Target, cytochrome c4: MGCNYLNKTIVSRIFCVLGACWLGLAQSSLAEEAGNPSAGAEKAAACVACHGNTGTTTIPDYPHISGQNAKYLETQMRLMRDGERNVPLMAGQLDAMTDQDLKDIAAHYASQAGEIGQASTEGLRLGERIYRGGILNKQVAACTACHAPNGNGNSAAGFPRISGQPVSYTVAQLKAYREEQRTSDEYVGGMMRDVAARMTDTEIEAVANYIQGLY

Starting binder: MFEKYKNLDDLIKYFNSFSKKEKIKYFPRAATLMLKIALDEVKENGLEELYEEVSYEMWKFLTKLAEEIFAN

Structure prediction before any mutation:
């Protein structure tokens, strides 16, 4: 059993490296105050006609916004209101809203249960490989590194939940990033454009299928 | 840029030397390689039984690293 003893030493070394680096990280305060979901529900009254009370969709190109991370929702709504993200179906809807209104509405939808979808078997293995490991020789980052293994993202970092999103929406967004038609990720240095830049249509479709089935 | 780093500690130190703007730009690529290095080390040493545990600890580390960079 000498191999087990050596194996534990290697794993312990990995944990020591992670722990030492963690101790050196500055403690950060959390993002500014979260919005008020109850106030957000009232302010979202006009949104209900299209997004519903819970933020679910039956329209293929519409995203689910139920259960989405509040910081991400707030940022996206601000980008749309301020003309930095062009979403024609949302045109004019956010014009009168204050920053606090957007924060409250984001908190409301973030408090809803997220949708769970289902993946088809076609391209599923390829989609999983891309999601978990990226495509290193093409500089496509692993999706899991930012969006988590379950696709729930990182609320404090502002990385969106993507699990359960409709395939058609995910494909459209990855193509829009790749073609530089969605450039509002400039606030994080074009991060998603860089991820998508060298993905083929087949790779985009495969990972979008995997994402729809994540939970 | 990151290819020459063979071990996790050196890669983390290199990434931590970046300005905040550089950390934002390169986080996805650096995080992917950090994950790959840790998991490759498990595989190279015949420790596949520990693969999920190491993967989970790496994900926890990367989550907190991302919060440090992007939450502020």
């Amino acid at each position: 059993m000498g191999c087990n003893y050596l194996n534990k030493t290697i794993v312990s070394r990995i944990f020591c490296v992670l722990g030492a680096c963690w101790l050196g990280l500055a403690q950060s305060s959390l993002a500014e105050e979260a919005g008020n979901p109850s106030a957000g529900a009232e302010k979202a009254a006009a949104c209900v006609a299209c997004h519903g009370n819970t933020g679910t969709t039956t329209i293929p190109d519409y995203p689910h916004i139920s259960g989405q991370n509040a910081k991400y929702l707030e940022t996206q709504m601000r980008l749309m209101r301020d003309g930095e993200r062009n979403v024609p179906l949302m045109a004019g809807q956010l014009d009168a809203m204050t920053d606090q209104d957007l924060k409250d509405i984001a908190a409301h939808y973030a408090s809803q249960a997220g949708e769970i979808g289902q993946a088809s078997t076609e391209g599923l293995r390829l989609g999983e490989r891309i999601y978990r490991g990226g495509i290193l020789n093409k500089q496509v980052a692993a999706c899991t590194a930012c969006h988590a293994p379950n696709g729930n993202g990182n609320s404090a970092a502002g990385f969106p939940r993507i699990s359960g999103q409709p395939v058609s929406y995910t494909v459209a967004q990855l193509k829009a990033y790749r073609e530089e038609q969605r450039t509002s990720d400039e606030y994080v240095g074009g991060m998603m454009r860089d991820v998508a830049a060298r993905m083929t249509d087949t790779e985009i479709e495969a990972v979008a299928n995997y994402i729809q089935g994540l939970y | 840029m990151f290819e020459k780093y063979k071990n996790l500690d050196d890669l983390i130190k290199y990434f931590n030397s970046f300005s905040k703007k550089e950390k934002i730009k390169y986080f996805p690529r650096a995080a992917t390689l950090m994950l790959k290095i840790a998991l490759d080390e498990v595989k190279e040493n015949g420790l596949e039984e520990l693969y999920e545990e190491v993967s989970y600890e790496m994900w926890k580390f990367l989550t907190k690293l991302a919060e440090e960079i992007f939450a502020n």

All structures and binding effects here are computed, and would need experiments to confirm them.

## Step 1: Positions 33 and 53

Problem: Is binding preserved in the binder's Leu33→Tyr/Glu53→Lys variant?

Solution: Preserved and improved, the prediction says. In helix 2, Tyr33 reaches target Leu136, which leucine did not steadily touch. In helix 3, Lys53 gives up glutamate's contact with target Phe15. The larger ring may bury more hydrophobic surface, but neither mutation is tested alone. This variant becomes the reference, the design we build on and compare against.

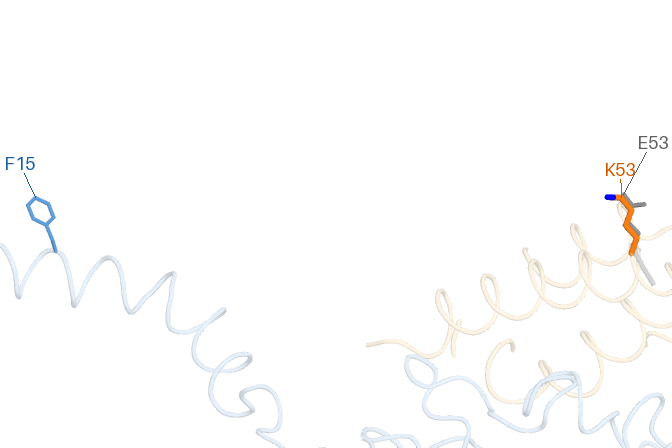
Glu53→Lys near target Phe15, with the old side chain gray, the new one orange and target residues blue. In every panel, a dashed line is a polar contact in that particular model; the discussion ignores those that don't recur across predictions.

## Step 2: Positions 29 and 35

Problem: What's the verdict on Arg29→Ser/Leu35→Arg, both in helix 2?

Solution: Neutral: predicted binding is unchanged. The short serine loses arginine's contact with target Gln139, while Arg35 hydrogen-bonds to the backbone of target Arg132, a residue leucine only grazed. Loss and gain may cancel. The reference stands.

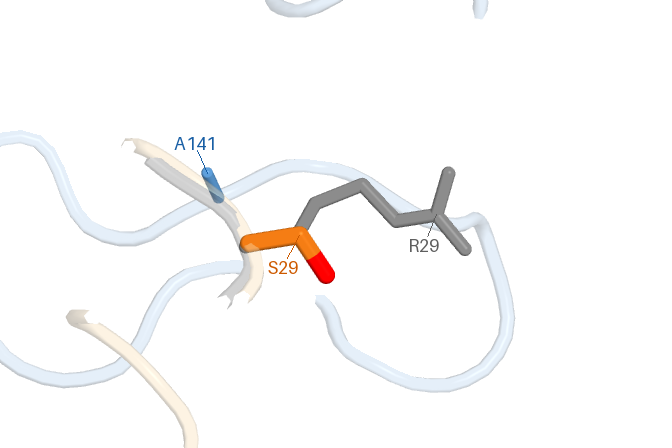
Arg29→Ser beside target Ala141.

## Step 3: Positions 32 and 68

Problem: How does Thr32→Ser/Glu68→Tyr affect recognition of the target?

Solution: Modelled recognition looks essentially the same. Ser32 keeps the hydrogen bond to the backbone of target Ala142 but, lacking threonine's methyl, loses the packing there. Late in helix 3, Tyr68 finds target Leu25, with no net benefit. Neither is kept.

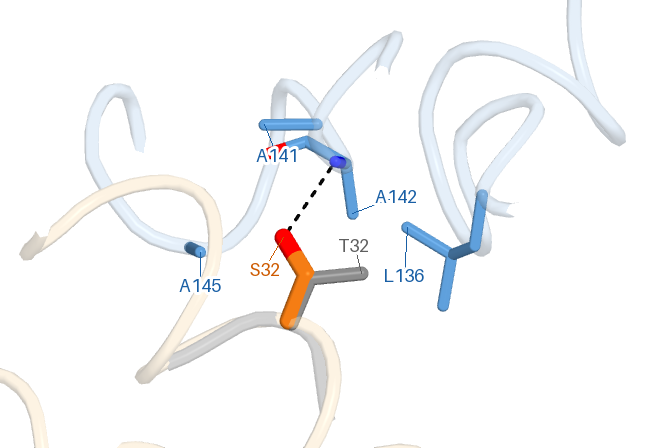
Thr32→Ser among target Leu136, Ala141, Ala142 and Ala145.

## Step 4: Positions 27 and 70

Problem: Does binding survive Phe27→Tyr/Phe70→Tyr?

Solution: Yes, it is predicted to be essentially preserved. Tyr27, in helix 2, stays against target Cys146, trading contact with target Phe159 for a hydrogen bond to the backbone of target Ala145. Tyr70, in helix 3, repeats phenylalanine's contacts. The hydroxyls seem merely tolerated, and we retain the reference.

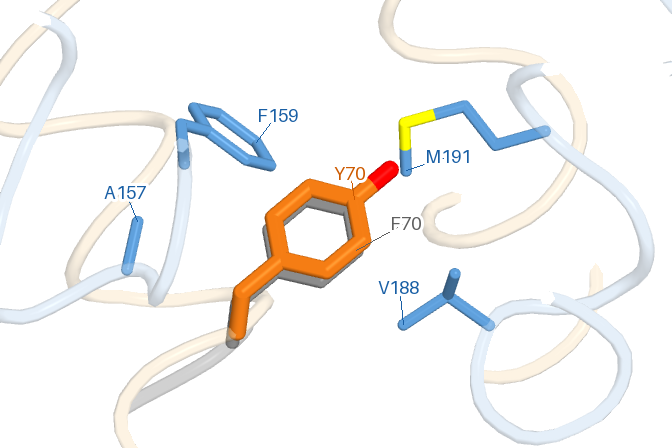
Phe70→Tyr with target Ala157, Phe159, Val188 and Met191.

## Step 5: Positions 55 and 63

Problem: What's the verdict on Ser55→Tyr/Thr63→Ser, both in helix 3?

Solution: Favourable: predicted binding improves. Ser55 had no stable partner, whereas tyrosine lies against target Arg132, Thr144 and Pro149 and hydrogen-bonds to that threonine. Ser63 keeps its backbone hydrogen bond to target Asn154 and adds another, and binder Glu67 now bonds there too. The ring plausibly fills space that serine left empty, though we cannot divide the credit. Both mutations join the reference.

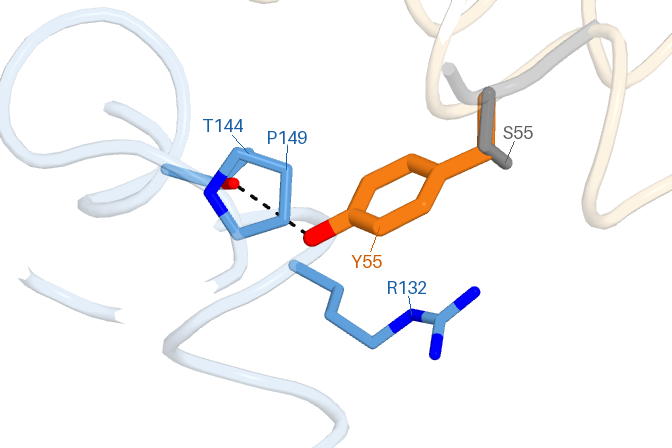
Ser55→Tyr with target Arg132, Thr144 and Pro149.

## Step 6: Positions 9 and 59

Problem: What does Asp9→Glu/Trp59→Tyr do to recognition?

Solution: Computed recognition hardly changes. Glu9, in helix 1, loses a marginal contact with target Val17. Tyr59, in helix 3, covers target Ala148 and Pro149 as tryptophan did and adds Thr144, so a smaller aromatic apparently suffices. Binder Ser63 loses its added hydrogen bond. The reference stays.

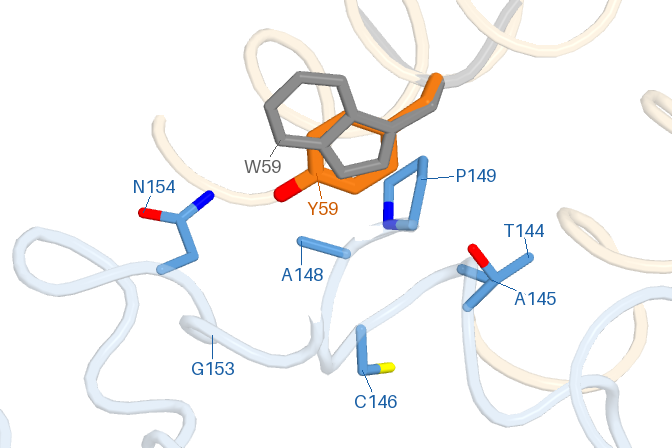
Trp59→Tyr with target residues including Thr144, Ala148 and Pro149.

## Step 7: Positions 66 and 67

Problem: Is binding preserved with Ala66→Leu/Glu67→Thr in helix 3?

Solution: Yes, predicted binding is about level. Leu66 reaches target Cys146 as well as Phe159, while the shorter Thr67 keeps a hydrogen bond to target Asn154 but sheds glutamate's packing. Binder Phe70 also loses its hold on target Lys71 and Met191, perhaps offsetting the gains. Neither mutation goes forward.

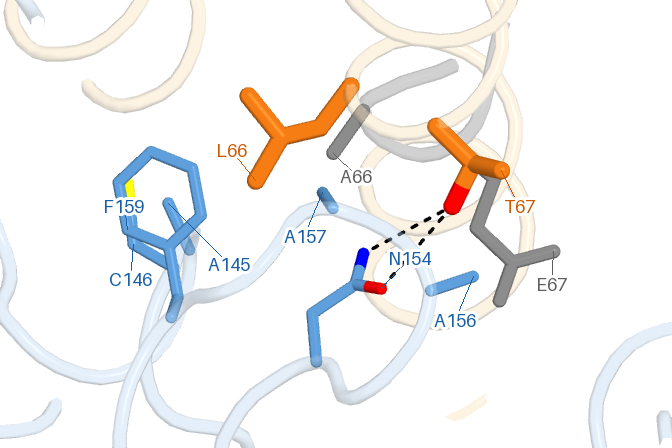
Ala66→Leu/Glu67→Thr near target Cys146, Asn154, Ala156 and Phe159.

## Step 8: Positions 56 and 66

Problem: How should we judge Tyr56→Leu/Ala66→Val in helix 3?

Solution: Neutral, with expected binding unchanged. Leu56 still meets target Pro149, and Val66 still meets target Phe159. The binder shifts and lets go of target Ile10 and Val11, which suggests those contacts contribute little. We keep the reference.

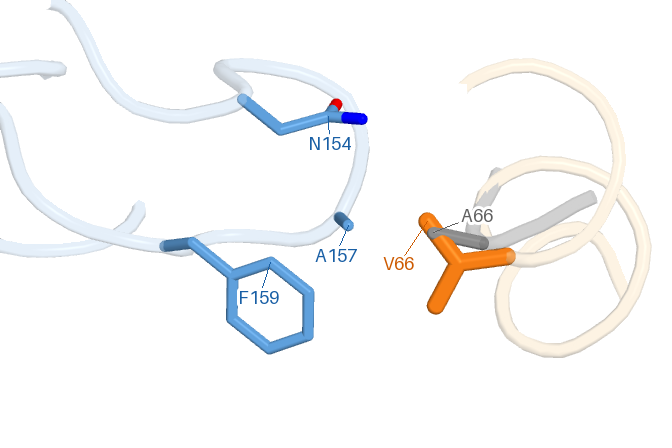
Ala66→Val with target Asn154, Ala157 and Phe159.

## Step 9: Positions 56 and 57

Problem: How well does the Tyr56→Glu/Glu57→Gln variant recognise the target?

Solution: About as well as the reference, by prediction. Even glutamate at 56 rests against target Pro149, so that contact needs no ring. Gln57 loses target Phe15, and the binder again shifts away from target Ile10 and Val11. Neither mutation is adopted.

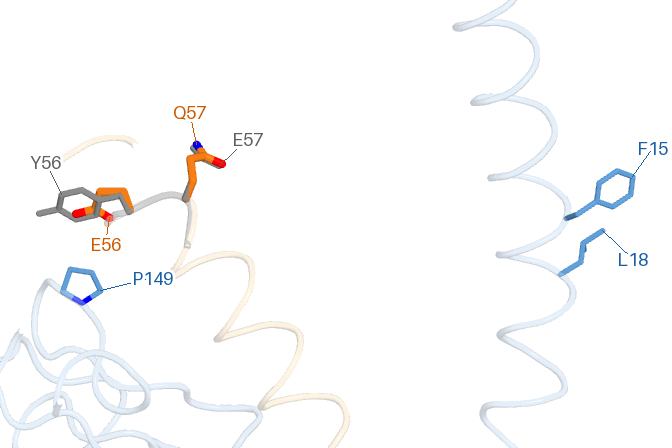
Tyr56→Glu/Glu57→Gln with target Phe15, Leu18 and Pro149.

## Step 10: Positions 50 and 57

Problem: Does binding hold up with Leu50→Phe/Glu57→Asp in helix 3?

Solution: Yes, computed binding is essentially preserved. Phe50 loses target Val11, Asp57 loses target Phe15, and binder Phe61 leaves target Leu18 and Cys21. Such tolerance suggests that the target's N-terminal helix matters little here. The reference remains.

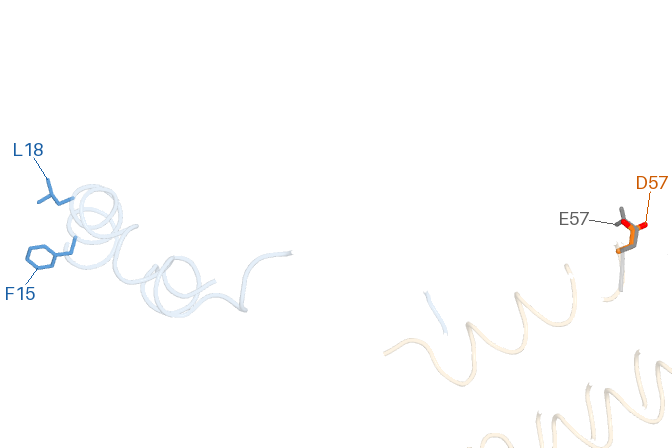
Glu57→Asp near target Phe15 and Leu18.

## Step 11: Positions 33 and 56

Problem: What's the verdict on Tyr33→Trp/Tyr56→Leu?

Solution: Neutral: modelled binding stays level. Trp33 retains contact with target Leu136 and Leu56 with target Pro149, while Ser63 loses its added hydrogen bond. The bigger ring at 33 finds no further partner, and the reference is unchanged.

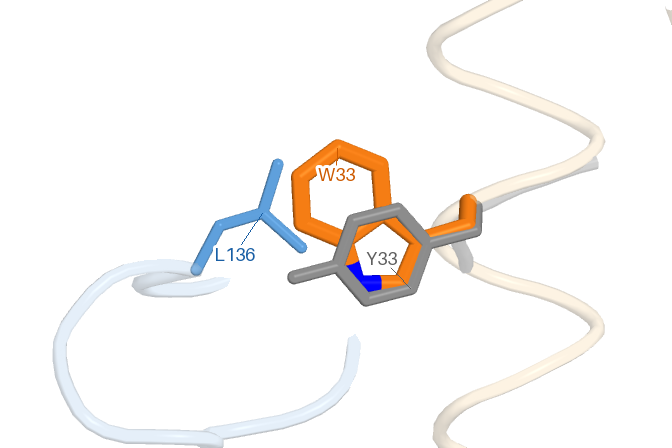
Tyr33→Trp beside target Leu136.

## Step 12: Positions 70 and 72

Problem: How does recognition respond to Phe70→Tyr/Asn72→Asp?

Solution: It is predicted to stay much the same. Tyr70 again matches phenylalanine's contacts. Asp72, at the binder's tail, forms a salt bridge with target Lys71, but pairing charges at a probably mobile terminus may earn little. We keep neither.

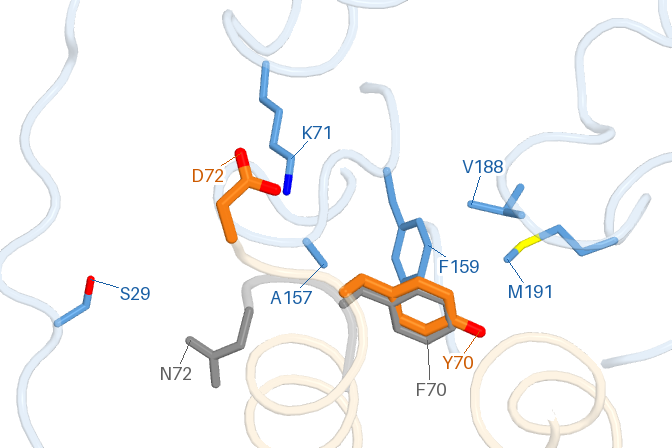
Phe70→Tyr/Asn72→Asp with target Ser29, Lys71, Ala157, Phe159, Val188 and Met191.

## Step 13: Positions 47 and 62

Problem: Is binding maintained in the Leu47→Phe/Leu62→Ala variant?

Solution: Essentially yes, according to the prediction. Phe47, in the loop before helix 3, loses target Ile10, and binder Leu50 loses target Val11, both on that seemingly forgiving target helix. Position 62 only brushes target Ala145 with either side chain. The reference stands.

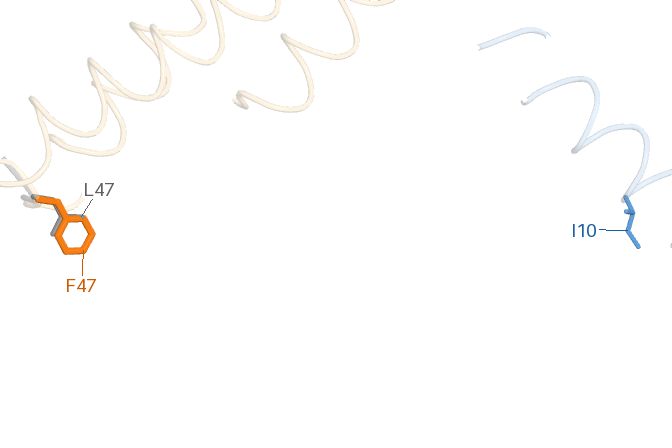
Leu47→Phe near target Ile10.

## Step 14: Positions 12 and 32

Problem: How should we judge Ile12→Tyr/Thr32→Tyr?

Solution: Unfavourable, with weaker predicted binding. Tyr12, in helix 1, loses a faint contact with target Val17. Tyr32 touches more of the target but exchanges the hydrogen bond to target Ala142 for bonds to the target backbone at Gly133 and Leu136. Ser63 loses its added bond too, as it does in several neutral steps.

Threonine and serine both make the Ala142 bond, so position 32 may prefer a small hydroxyl side chain. The contacts do not settle this, and Tyr12 could be responsible. Both mutations are dropped.

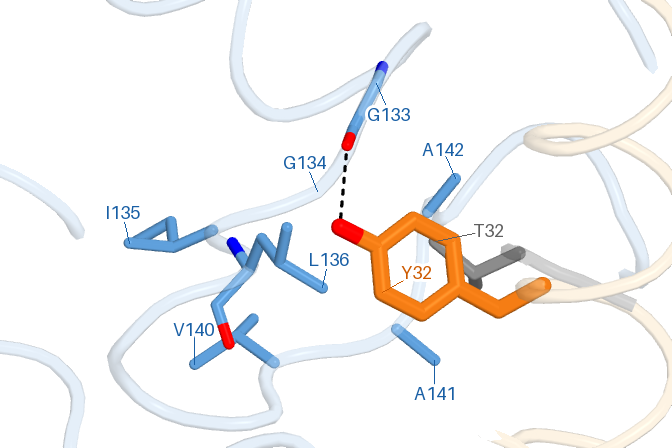
Thr32→Tyr among target residues including Gly133, Gly134, Leu136, Ala141 and Ala142.

## Step 15: Positions 41 and 56

Problem: What effect has Glu41→Ala/Tyr56→Leu on recognition?

Solution: Computed recognition looks essentially the same. Ala41, in helix 2, forfeits a salt bridge with target Arg13 and contact with target Ile10, while Leu56 keeps target Pro149. The bridge appears dispensable, but the reference stays.

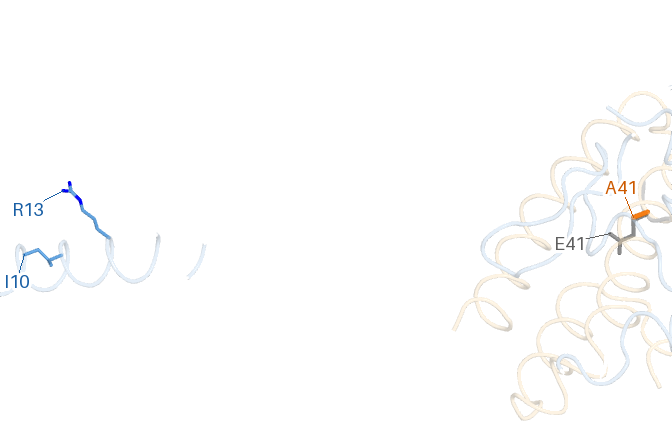
Glu41→Ala with target Ile10 and Arg13.

## Step 16: Positions 38 and 62

Problem: Is binding preserved with Ala38→Leu/Leu62→Ile?

Solution: Yes, little change is predicted. Leu38, in helix 2, loses alanine's glancing contact with target Ile14, while Ile62 settles against target Ala145. Contacts with target Ile10, Val11 and Phe15 lapse elsewhere. Neither mutation is kept.

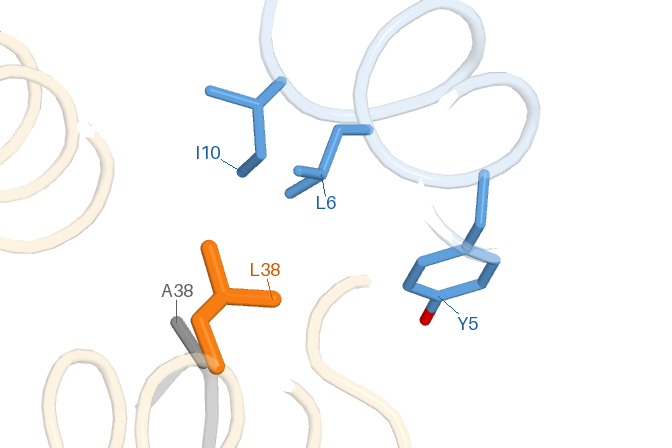
Ala38→Leu near target Tyr5, Leu6 and Ile10.

## What this target wants

The best design carries Leu33→Tyr/Glu53→Lys/Ser55→Tyr/Thr63→Ser. It is predicted to bind far better than the start, with a confidently modelled interface.

Final binder: MFEKYKNLDDLIKYFNSFSKKEKIKYFPRAATYMLKIALDEVKENGLEELYEKVYYEMWKFLSKLAEEIFAN

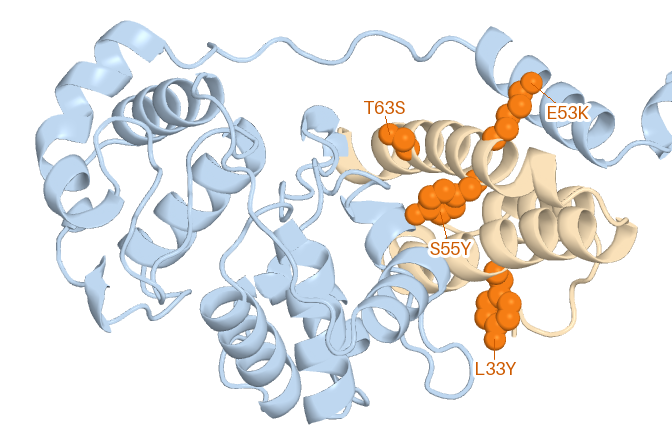
The final complex, with the target pale blue, the binder pale orange and the mutated side chains as orange spheres.

The predictions favour an interface carried by binder helices 2 and 3, with aromatic rings where smaller side chains fell short: tyrosine or tryptophan at 33 against target Leu136, and tyrosine at 55 against target Arg132, Thr144 and Pro149. The tyrosines arrive with Lys53 and Ser63 respectively, so the evidence supports pairs.

Around them, the favoured designs keep aromatics at 27, 59 and 70, covering target Cys146, the Ala148 and Pro149 pair, and the hydrophobic patch around Phe159. Polar side chains at 63 and 67 hydrogen-bond to target Asn154. Position 66 accepts alanine, valine or leucine, and 56 is permissive.

Avoid combining tyrosines at 12 and 32; threonine or serine is the safer inference at 32. Expect little predicted affinity from a terminal salt bridge or from adjusting contacts with the target's N-terminal helix.